Designing an antibody Fv against a Roadblock/LAMTOR2 domain-containing protein

Target, a Roadblock/LAMTOR2 domain-containing protein from Pseudomonadota: MPVLQELMDLPGVYGAIEFSCTGELGETRGEIEPDFARILAQMCAANMAIYRMQATGWTQLTGQGGFLPERGFALMTLDHVLMGRDGQAVLAHRAQFDYDLAYRRFNAAIEANP

Starting Fv, with heavy (HC) and light (LC) chains each numbered sequentially: VH: QVQLTESGPGLVAPSQSLSITCTVSGFLLSHASVHWVRQPPGKGLEWLVVIWMTGKEYYNSALKSRLSISKDNSKSQVFLKMNSLQTDDTAMYYCARLTHHDYWGQGTTLTVSS VL: DIELTQSPATLSVTPGDSVSLSCRASQSIRENLHWYQQKSHESPRLLIKYADVLESGIPSRFSGSGSGTDFTLSINSVETEDFGMYFCQQSQSSVTTFGGGTKLEIK

This is the structural model for those sequences.
């Protein structure tokens, strides 16, 4: 996983967290109030769990693999982006966020630190 | 360019109330938190309060009963009020963005004297 | 509220000395500890964030270390411009706090 400060350097990112697969909050960075950071960790872990369950259903329905959400997720709202994967997530202002750079940052670090 | 500027009464009598305004530029209050910090002459920094981008407020526990904070996002202004002033409330009062950002106003001096 | 205790209260040194300033938290704050410098008649300036991340524009002679409850700011080869007050601040809690400060003064 990338050092959390490296994620904070992405355009538009104002907050970043680490979280466990059970939704426990780890390190935090930036302008995230601590009470919300704990809730965010739970939400991100739940998202990953839901997407893994969906991958199982799609595999059974289609007979095909490749649905596991190993590269993460993004939630885009009008003004904000939440992008995350197992272990780390960022919050960003949508207007300034560079999706391609963020995707590469998350995934390059995974491949660099297996 | 980010700026924060404090504006207050300068001299106030004991038992009166303080009202100080922080006027900001170079960022939106809907995207940032703003803190108030004071420093008595020759002493250390004392954190007072924060208002988060969502409007949520957190207060120094020892001063909570006398403090309030509010903001007007459209006017780029944050308002600090402190009731029941005493001479030991004499201090320099700063508004600031902290931690991930390092932006402080120049401060405004409050003297509480009869 | 989380208390931060800084020591020593005053540190007298000669330019060129290397020094360490201590900040201790009343409970674990993980790495959520930040260091500020304040010179006379100026607003504070951030030096180190998250225990060990050097703020942009701060000289590399400043460094930070620690996690949990014990934190250290180190200045390698103090320069004359470094004299002043140093404060630690925690962001673990929604109610943040500052330490009481360490005065770094010329011997």
């Amino acid at each position: 996983m990338p050092v959390l400060q490296e994620l904070m350097d992405l355009p538009g990112v104002y907050g970043a967290i680490e979280f466990s697969c059970t939704g426990e909050l780890g390190e935090t960075r930036g302008e995230i109030e601590p009470d919300f950071a704990r809730i965010l960790a739970q939400m991100c872990a739940a998202n990953m769990a839901i997407y893994r369950m969906q991958a199982t259903g799609w595999t059974q329905l289609t007979g095909q693999g490749g649905f596991l959400p190993e590269r993460g997720f993004a939630l885009m709202t009008l003004d904000h982006v939440l992008m995350g994967r197992d272990g780390q997530a960022v919050l960003a202002h949508r207007a300034q966020f560079d999706y391609d750079l963020a995707y590469r940052r998350f995934n390059a670090a995974i491949e660099a630190n297996p | 360019q980010v700026q924060l500027t404090e504006s207050g009464p300068g001299l106030v009598a004991p038992s009166q109330s303080l009202s100080i305004t922080c006027t900001v530029s170079g960022f939106l209050l809907s995207h940032a938190s703003v803190h108030w910090v004071r420093q008595p002459p020759g002493k250390g920094l004392e954190w007072l309060v924060v208002i988060w981008m969502t409007g949520k407020e957190y207060y120094n526990s020892a001063l909570k009963s006398r403090l309030s904070i509010s903001k007007d996002n459209s006017k780029s202004q944050v308002f600090l009020k402190m009731n029941s002033l005493q001479t030991d409330d004499t201090a320099m009062y700063y508004c600031a963005r902290l931690t991930h950002h390092d932006y402080w106003g120049q401060g405004t001096t409050l003297t509480v004297s009869s | 509220d989380i208390e931060l205790t800084q020591s020593p209260a005053t540190l007298s040194v000669t330019p060129g000395d290397s020094v360490s300033l201590s900040c201790r938290a009343s409970q674990s704050i993980r790495e959520n500890l930040h260091w500020y410098q304040q010179k006379s008649h100026e607003s504070p300036r951030l030096l180190i964030k998250y225990a060990d991340v050097l703020e942009s524009g701060i000289p590399s002679r400043f460094s930070g270390s620690g996690s949990g409850t014990d934190f250290t700011l180190s200045i390698n080869s103090v320069e004359t411009e470094d004299f002043g007050m140093y404060f630690c601040q925690q962001s673990q809690s929604s109610v943040t706090t500052f330490g009481g400060g360490t005065k770094l003064e010329i011997k």

All structures and binding outcomes here are computer predictions, not measurements.

Q: LC Y50 lies against target R29 and hydrogen-bonds to the G30 backbone, while LC S93 grazes target P34. What do LC Y50F and S93D do?

A: Predicted binding is essentially unchanged, so the start remains the running best. Phenylalanine keeps the R29 contact without the hydrogen bond, suggesting that the hydroxyl is dispensable.

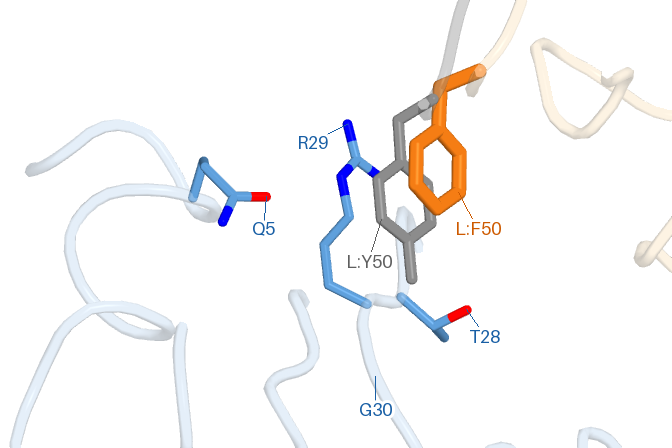
LC Y50F near target R29 and G30, with the old side chain gray, the new one orange and target residues blue. These views use one predicted model apiece and draw its polar contacts as dashes; some don't hold up in repeat predictions, and the text doesn't count them.

Q: HC Y58 hydrogen-bonds to target E33 and D35, LC E31 sits against the like-charged target E27, and LC N32 brushes target T28. How does HC Y58D fare with LC E31S and N32W?

A: Predicted affinity falls. The tryptophan meets target L25 and T28, but the serine has no steady partner, and the aspartate probably repels nearby target E33.

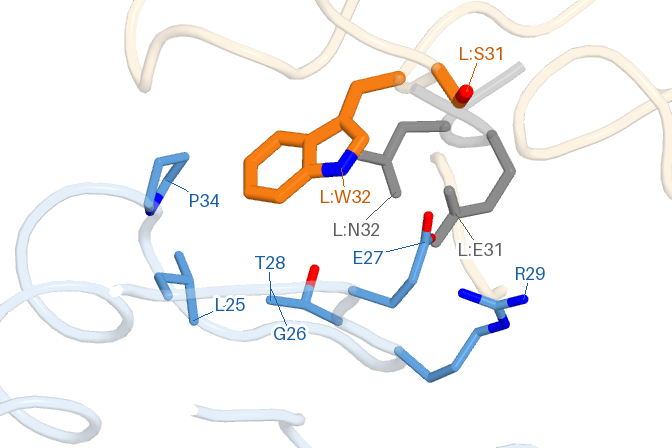
LC N32W and E31S near target L25, E27 and T28.

Q: HC H31 rests on target H93, and LC Y50 on target R29. What about larger rings, HC H31Y and LC Y50W?

A: This mutant scores below the running best. Both rings keep those partners, but the bond to target G30 goes, along with contacts to M8 and G26. Neither change can be blamed alone.

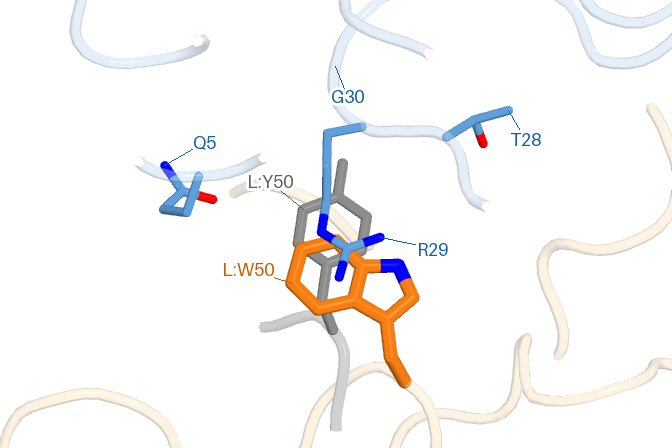
LC Y50W near target R29 and G30.

Q: HC W52 spans target E31 through P34, and HC H100 touches target M8 and G30. What follows from HC W52N and H100K?

A: Predicted binding is greatly reduced, and the Fv cannot be placed reliably. Asparagine may be too small to replace the broad tryptophan ring, though the lysine could also contribute.

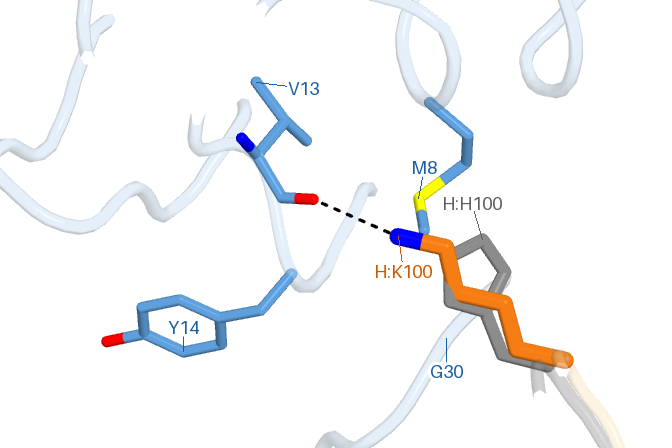
HC H100K near target M8 and G30.

Q: LC R30 contacts target G26, and LC Y50 contacts target R29 and G30. How do LC R30P and Y50E compare?

A: They are expected to hurt. Proline has no stable contact, and glutamate only skims target T28 and R29, forming no salt bridge. The lost packing may outweigh hydrogen bonds gained elsewhere.

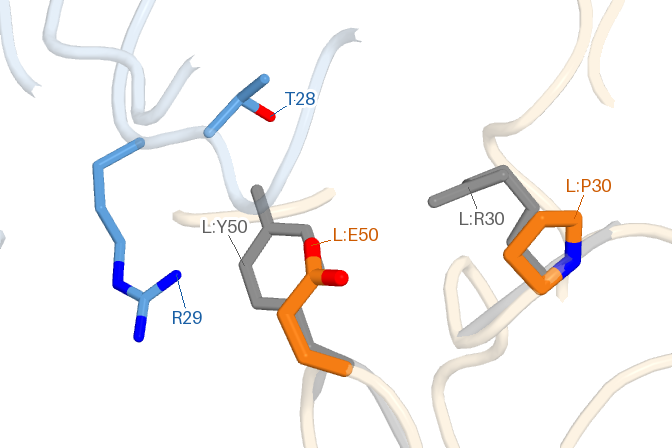
LC Y50E and R30P near target T28 and R29, with the old binder overlaid on the new pose.

Q: HC M53 lies on target Y14, while LC S94 just reaches target P34 and D35. What happens with HC M53L and LC S94F?

A: Predicted affinity falls sharply. No dependable pose emerges, so contacts cannot explain why.

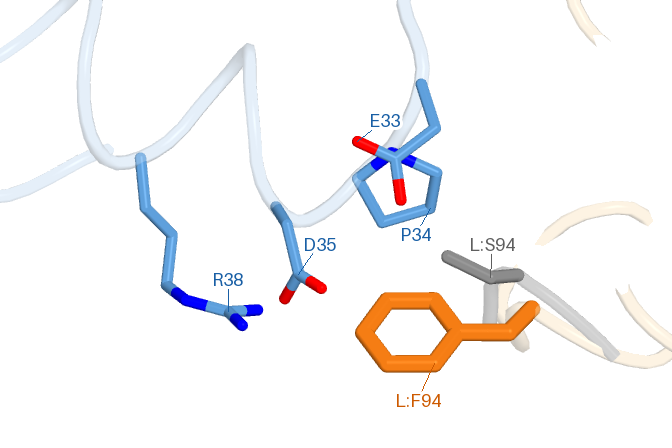
LC S94F near target P34 and D35.

Q: HC Y58 bonds to target E33 and D35, and LC Y50 covers target R29. What comes of HC Y58E with LC Y50E?

A: The mutant scores far below the running best, with an uncertain pose. Plausibly, an acid facing target E33 and D35 adds repulsion to the loss of both rings.

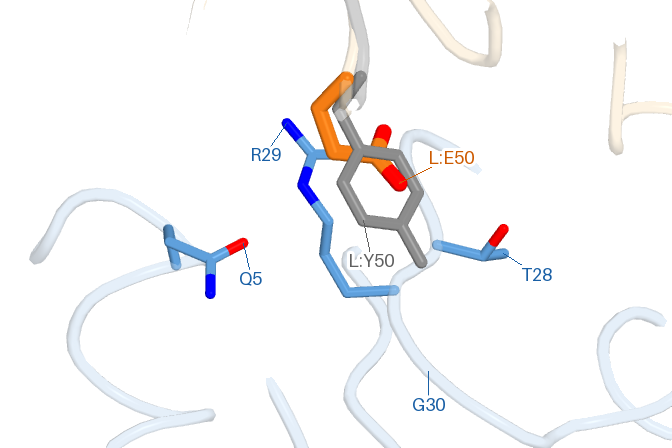
LC Y50E near target R29 and G30, with the mutant overlaid on the earlier pose.

Q: HC K56 grazes target E33, and LC Y50 meets target R29 and G30. What if HC K56D accompanies LC Y50F?

A: Predicted binding is reduced, and the placement is unreliable. Since LC Y50F is tolerated in the first mutant, suspicion falls on the new acid near target E33.

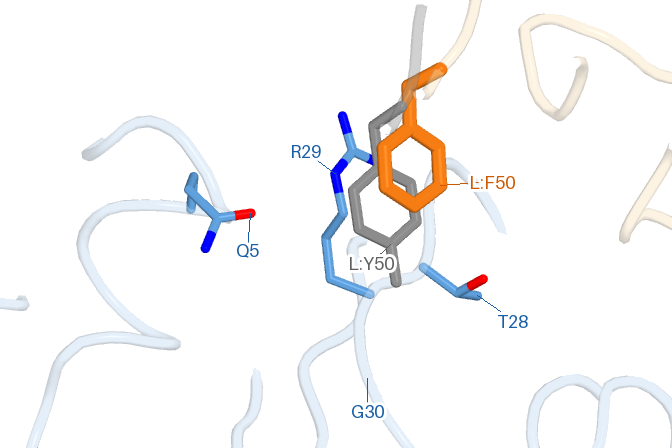
LC Y50F near target T28, R29 and G30.

Q: HC Y58F removes the hydroxyl bonded to target E33 and D35, and LC Y50R replaces the ring on target R29. What is the result?

A: Predicted affinity holds about level. Phenylalanine rests on target E33, and arginine lies along R29 despite their like charges. Packing may matter more here than either hydroxyl.

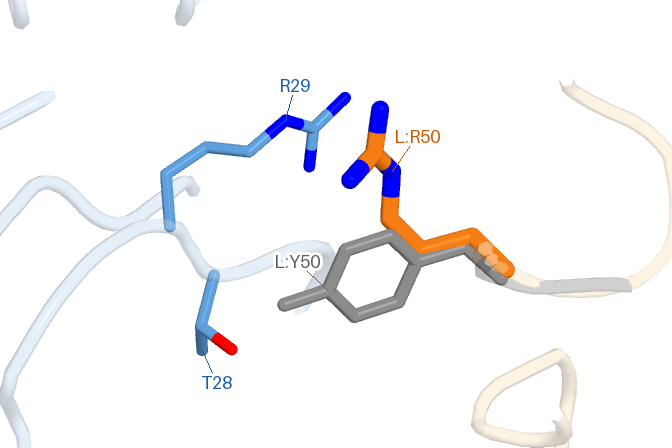
LC Y50R near target T28 and R29, with the old binder overlaid on the new pose.

Q: LC S91 and Q92 both lightly touch target P34. What do LC S91D and Q92H do?

A: Predicted affinity rises, and this mutant becomes the running best. Both new residues still only graze P34, but LC R30 gains a salt bridge to target E27, so the benefit may be indirect.

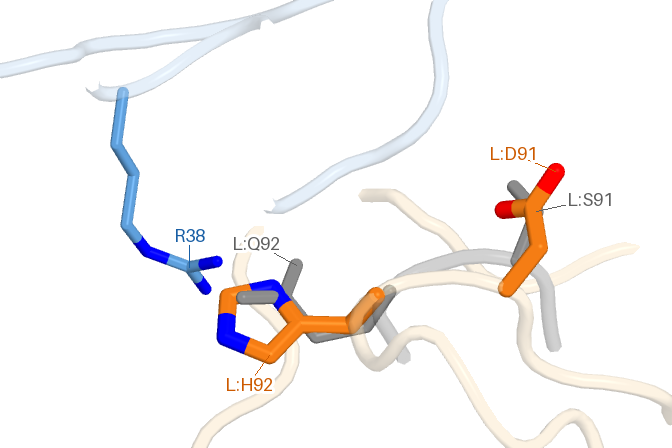
LC Q92H and S91D with target R38.

Q: HC W52 now covers target E31, I32 and E33, and LC Y50 still meets target R29 and G30. How do HC W52D and LC Y50N fare?

A: They are expected to hurt badly, and no trustworthy pose is found. Losing two aromatic rings while placing an acid among target glutamates is a likely cause.

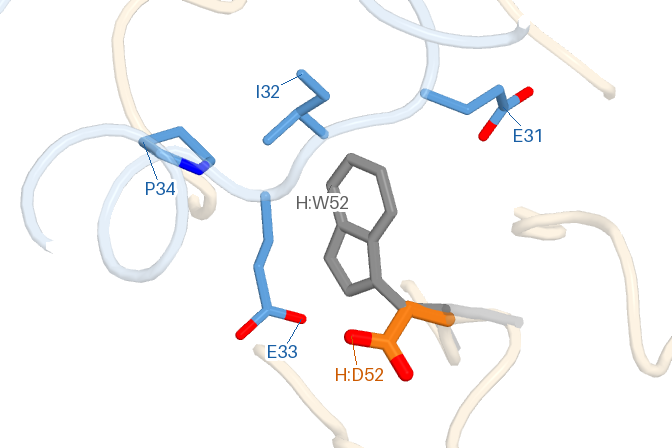
HC W52D near target E31 through P34, with the mutant overlaid on the earlier pose.

Q: Framework residue LC K49 skims target Q5, LC Y50 covers target R29, and LC S93 brushes target P34. What about LC K49F, Y50S and S93T?

A: Predicted binding is about the same, and the running best stays. Serine largely releases target R29, but the phenylalanine takes up that contact, perhaps compensating. Threonine remains peripheral.

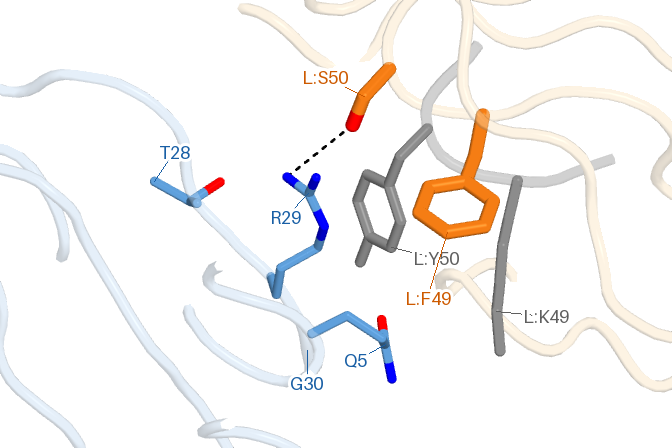
LC Y50S and K49F near target Q5 and R29.

Q: HC S33 hydrogen-bonds to target E31 through backbone and side chain, and LC N32 grazes target E27 and T28. What follows from HC S33R and LC N32D?

A: Predicted affinity falls steeply, leaving no reliable pose. Arginine may not fit the serine's space despite its complementary charge, and aspartate may repel target E27.

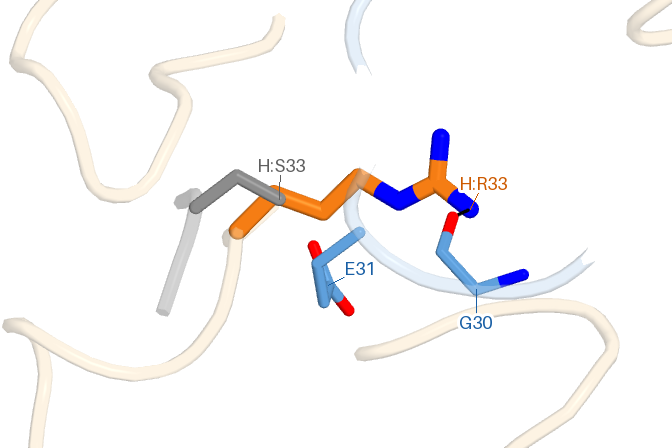
HC S33R near target G30 and E31.

Q: HC Y58 now rests on target E33 and bonds to D35, while LC Y50 holds target R29 and G30. How do HC Y58H and LC Y50L compare?

A: The pair scores below the running best. Histidine bonds to target E33 instead of D35, leucine scarcely reaches target R29, and LC R30 loses its salt bridge. Any of these could contribute.

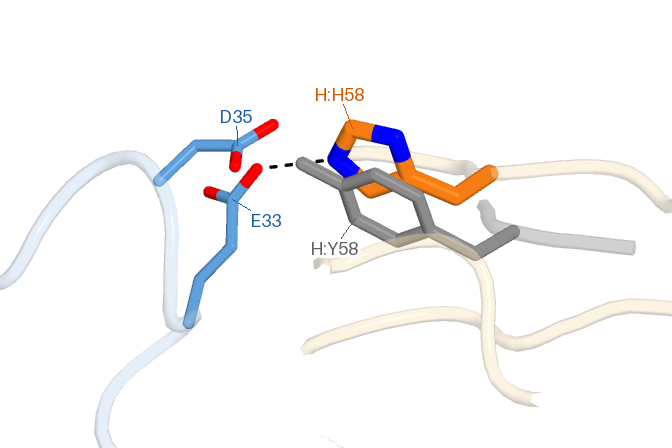
HC Y58H near target E33 and D35.

Q: HC W52 lies across target E31 to E33, and LC N32 just reaches target E27 and T28. What happens with HC W52H and LC N32Q?

A: Predicted binding is reduced. Glutamine gains hydrogen bonds to target T28, but histidine covers only target E33, and HC S33 loses a bond to target E31. The smaller ring probably supports this stretch less well.

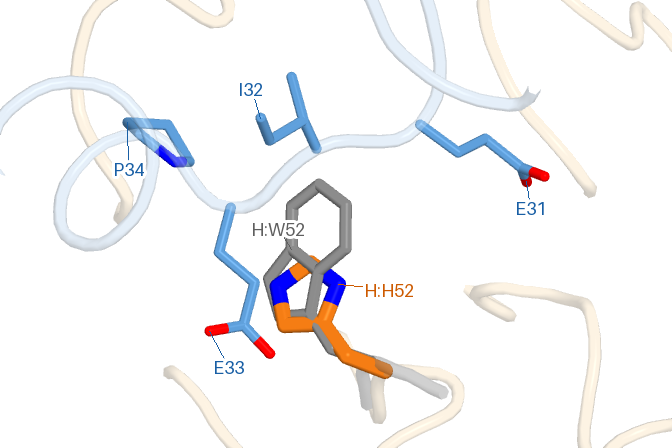
HC W52H near target E31, I32 and E33.

Q: HC A32 brushes target E31, HC S33 bonds to it, and LC R30 pairs with target E27. What do HC A32M and S33T do with LC R30L?

A: Predicted affinity falls. Threonine preserves the hydrogen bonds and methionine stays marginal, while leucine has no lasting contact. That points to the lost salt bridge, without isolating it.

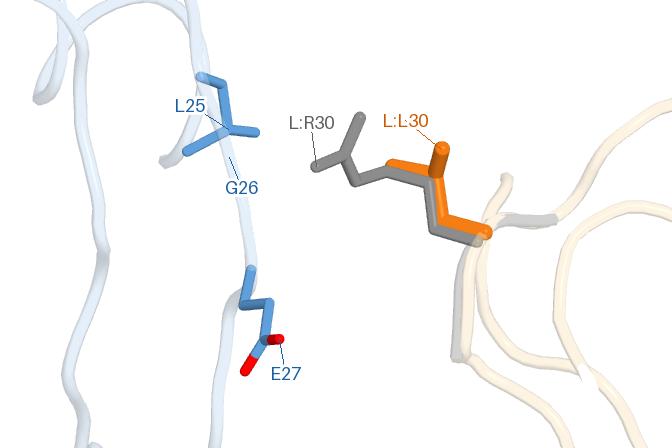
LC R30L near target G26 and E27.

Q: HC R97 forms a salt bridge with target E31. LC E31 pairs with target R29 but abuts target E27, and LC V53 has no steady partner. What comes of HC R97K with LC E31K and V53E?

A: Predicted binding is improved, making this the running best. LC E53 takes over the bridge to target R29, and LC K31 removes the like-charge pairing with target E27. HC K97 only grazes target E31, which gains a hydrogen bond from HC T99. Better charge matching is a plausible reason, though no change is tested alone.

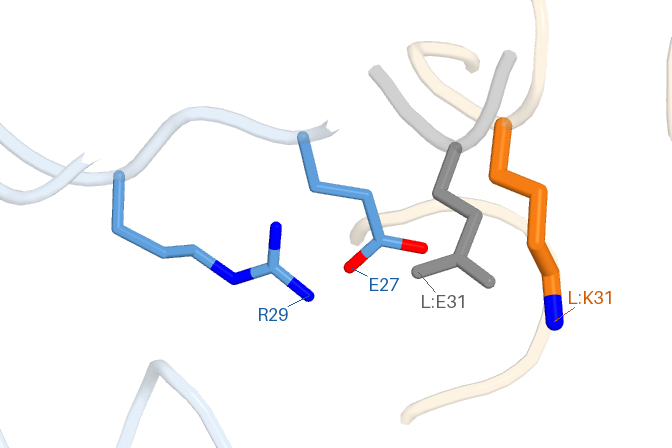
LC E31K near target E27 and R29.

Q: HC H101 now has no stable target contact, and LC D91 skims target P34. What about HC H101L with the reversion LC D91S?

A: The mutant scores above the running best and replaces it. Neither residue gains a contact, but HC L98 settles against target E31, and HC T99 adds hydrogen bonds to target G30 and E31. The CDR-H3 loop may simply sit better.

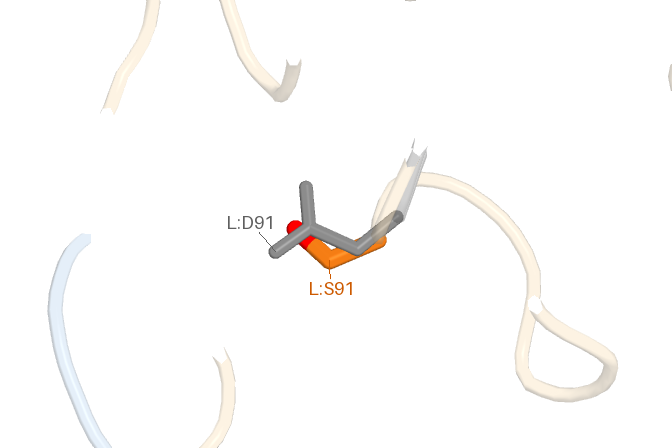
LC D91S, with no target residue near enough to show.

This last mutant is the overall best, with a confidently modelled interface and predicted binding far above the start. It carries HC R97K and H101L, and LC E31K, V53E and Q92H.

Final design: VH: QVQLTESGPGLVAPSQSLSITCTVSGFLLSHASVHWVRQPPGKGLEWLVVIWMTGKEYYNSALKSRLSISKDNSKSQVFLKMNSLQTDDTAMYYCAKLTHLDYWGQGTTLTVSS VL: DIELTQSPATLSVTPGDSVSLSCRASQSIRKNLHWYQQKSHESPRLLIKYADELESGIPSRFSGSGSGTDFTLSINSVETEDFGMYFCQQSHSSVTTFGGGTKLEIK

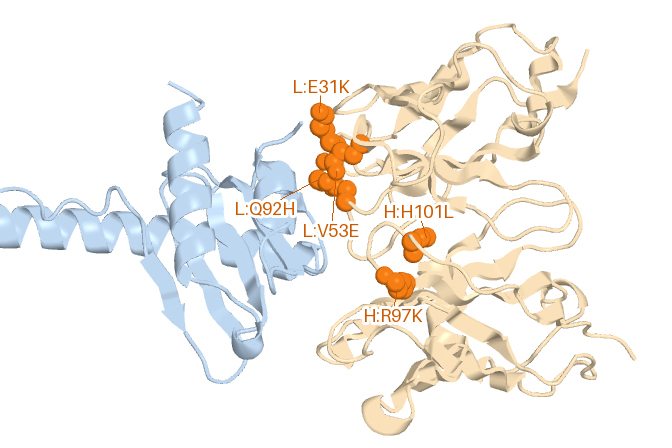
The final complex, with the target pale blue, the binder pale orange and side chains that differ from the start as orange spheres.

The predictions favor a binder that grips the target from G26 to D35. At the center, target E31 suits small hydrogen-bonding residues at HC 33 and 99, with tryptophan at HC 52 covering target E31 to E33. Tyrosine or phenylalanine at HC 58 suits target E33, while HC H31 and M53 cover target H93 and Y14.

On the light chain, the favored pattern is positive charge at LC 30 and 31 near target E27, glutamate at LC 53 for target R29, and a side chain at LC 50, or perhaps 49, that lies along R29. Because the changes come in groups, the cautions are inferences: avoid acids at HC 52, 56 and 58, a smaller residue at HC 52, bulk at HC 33, and leaving target R29 uncovered.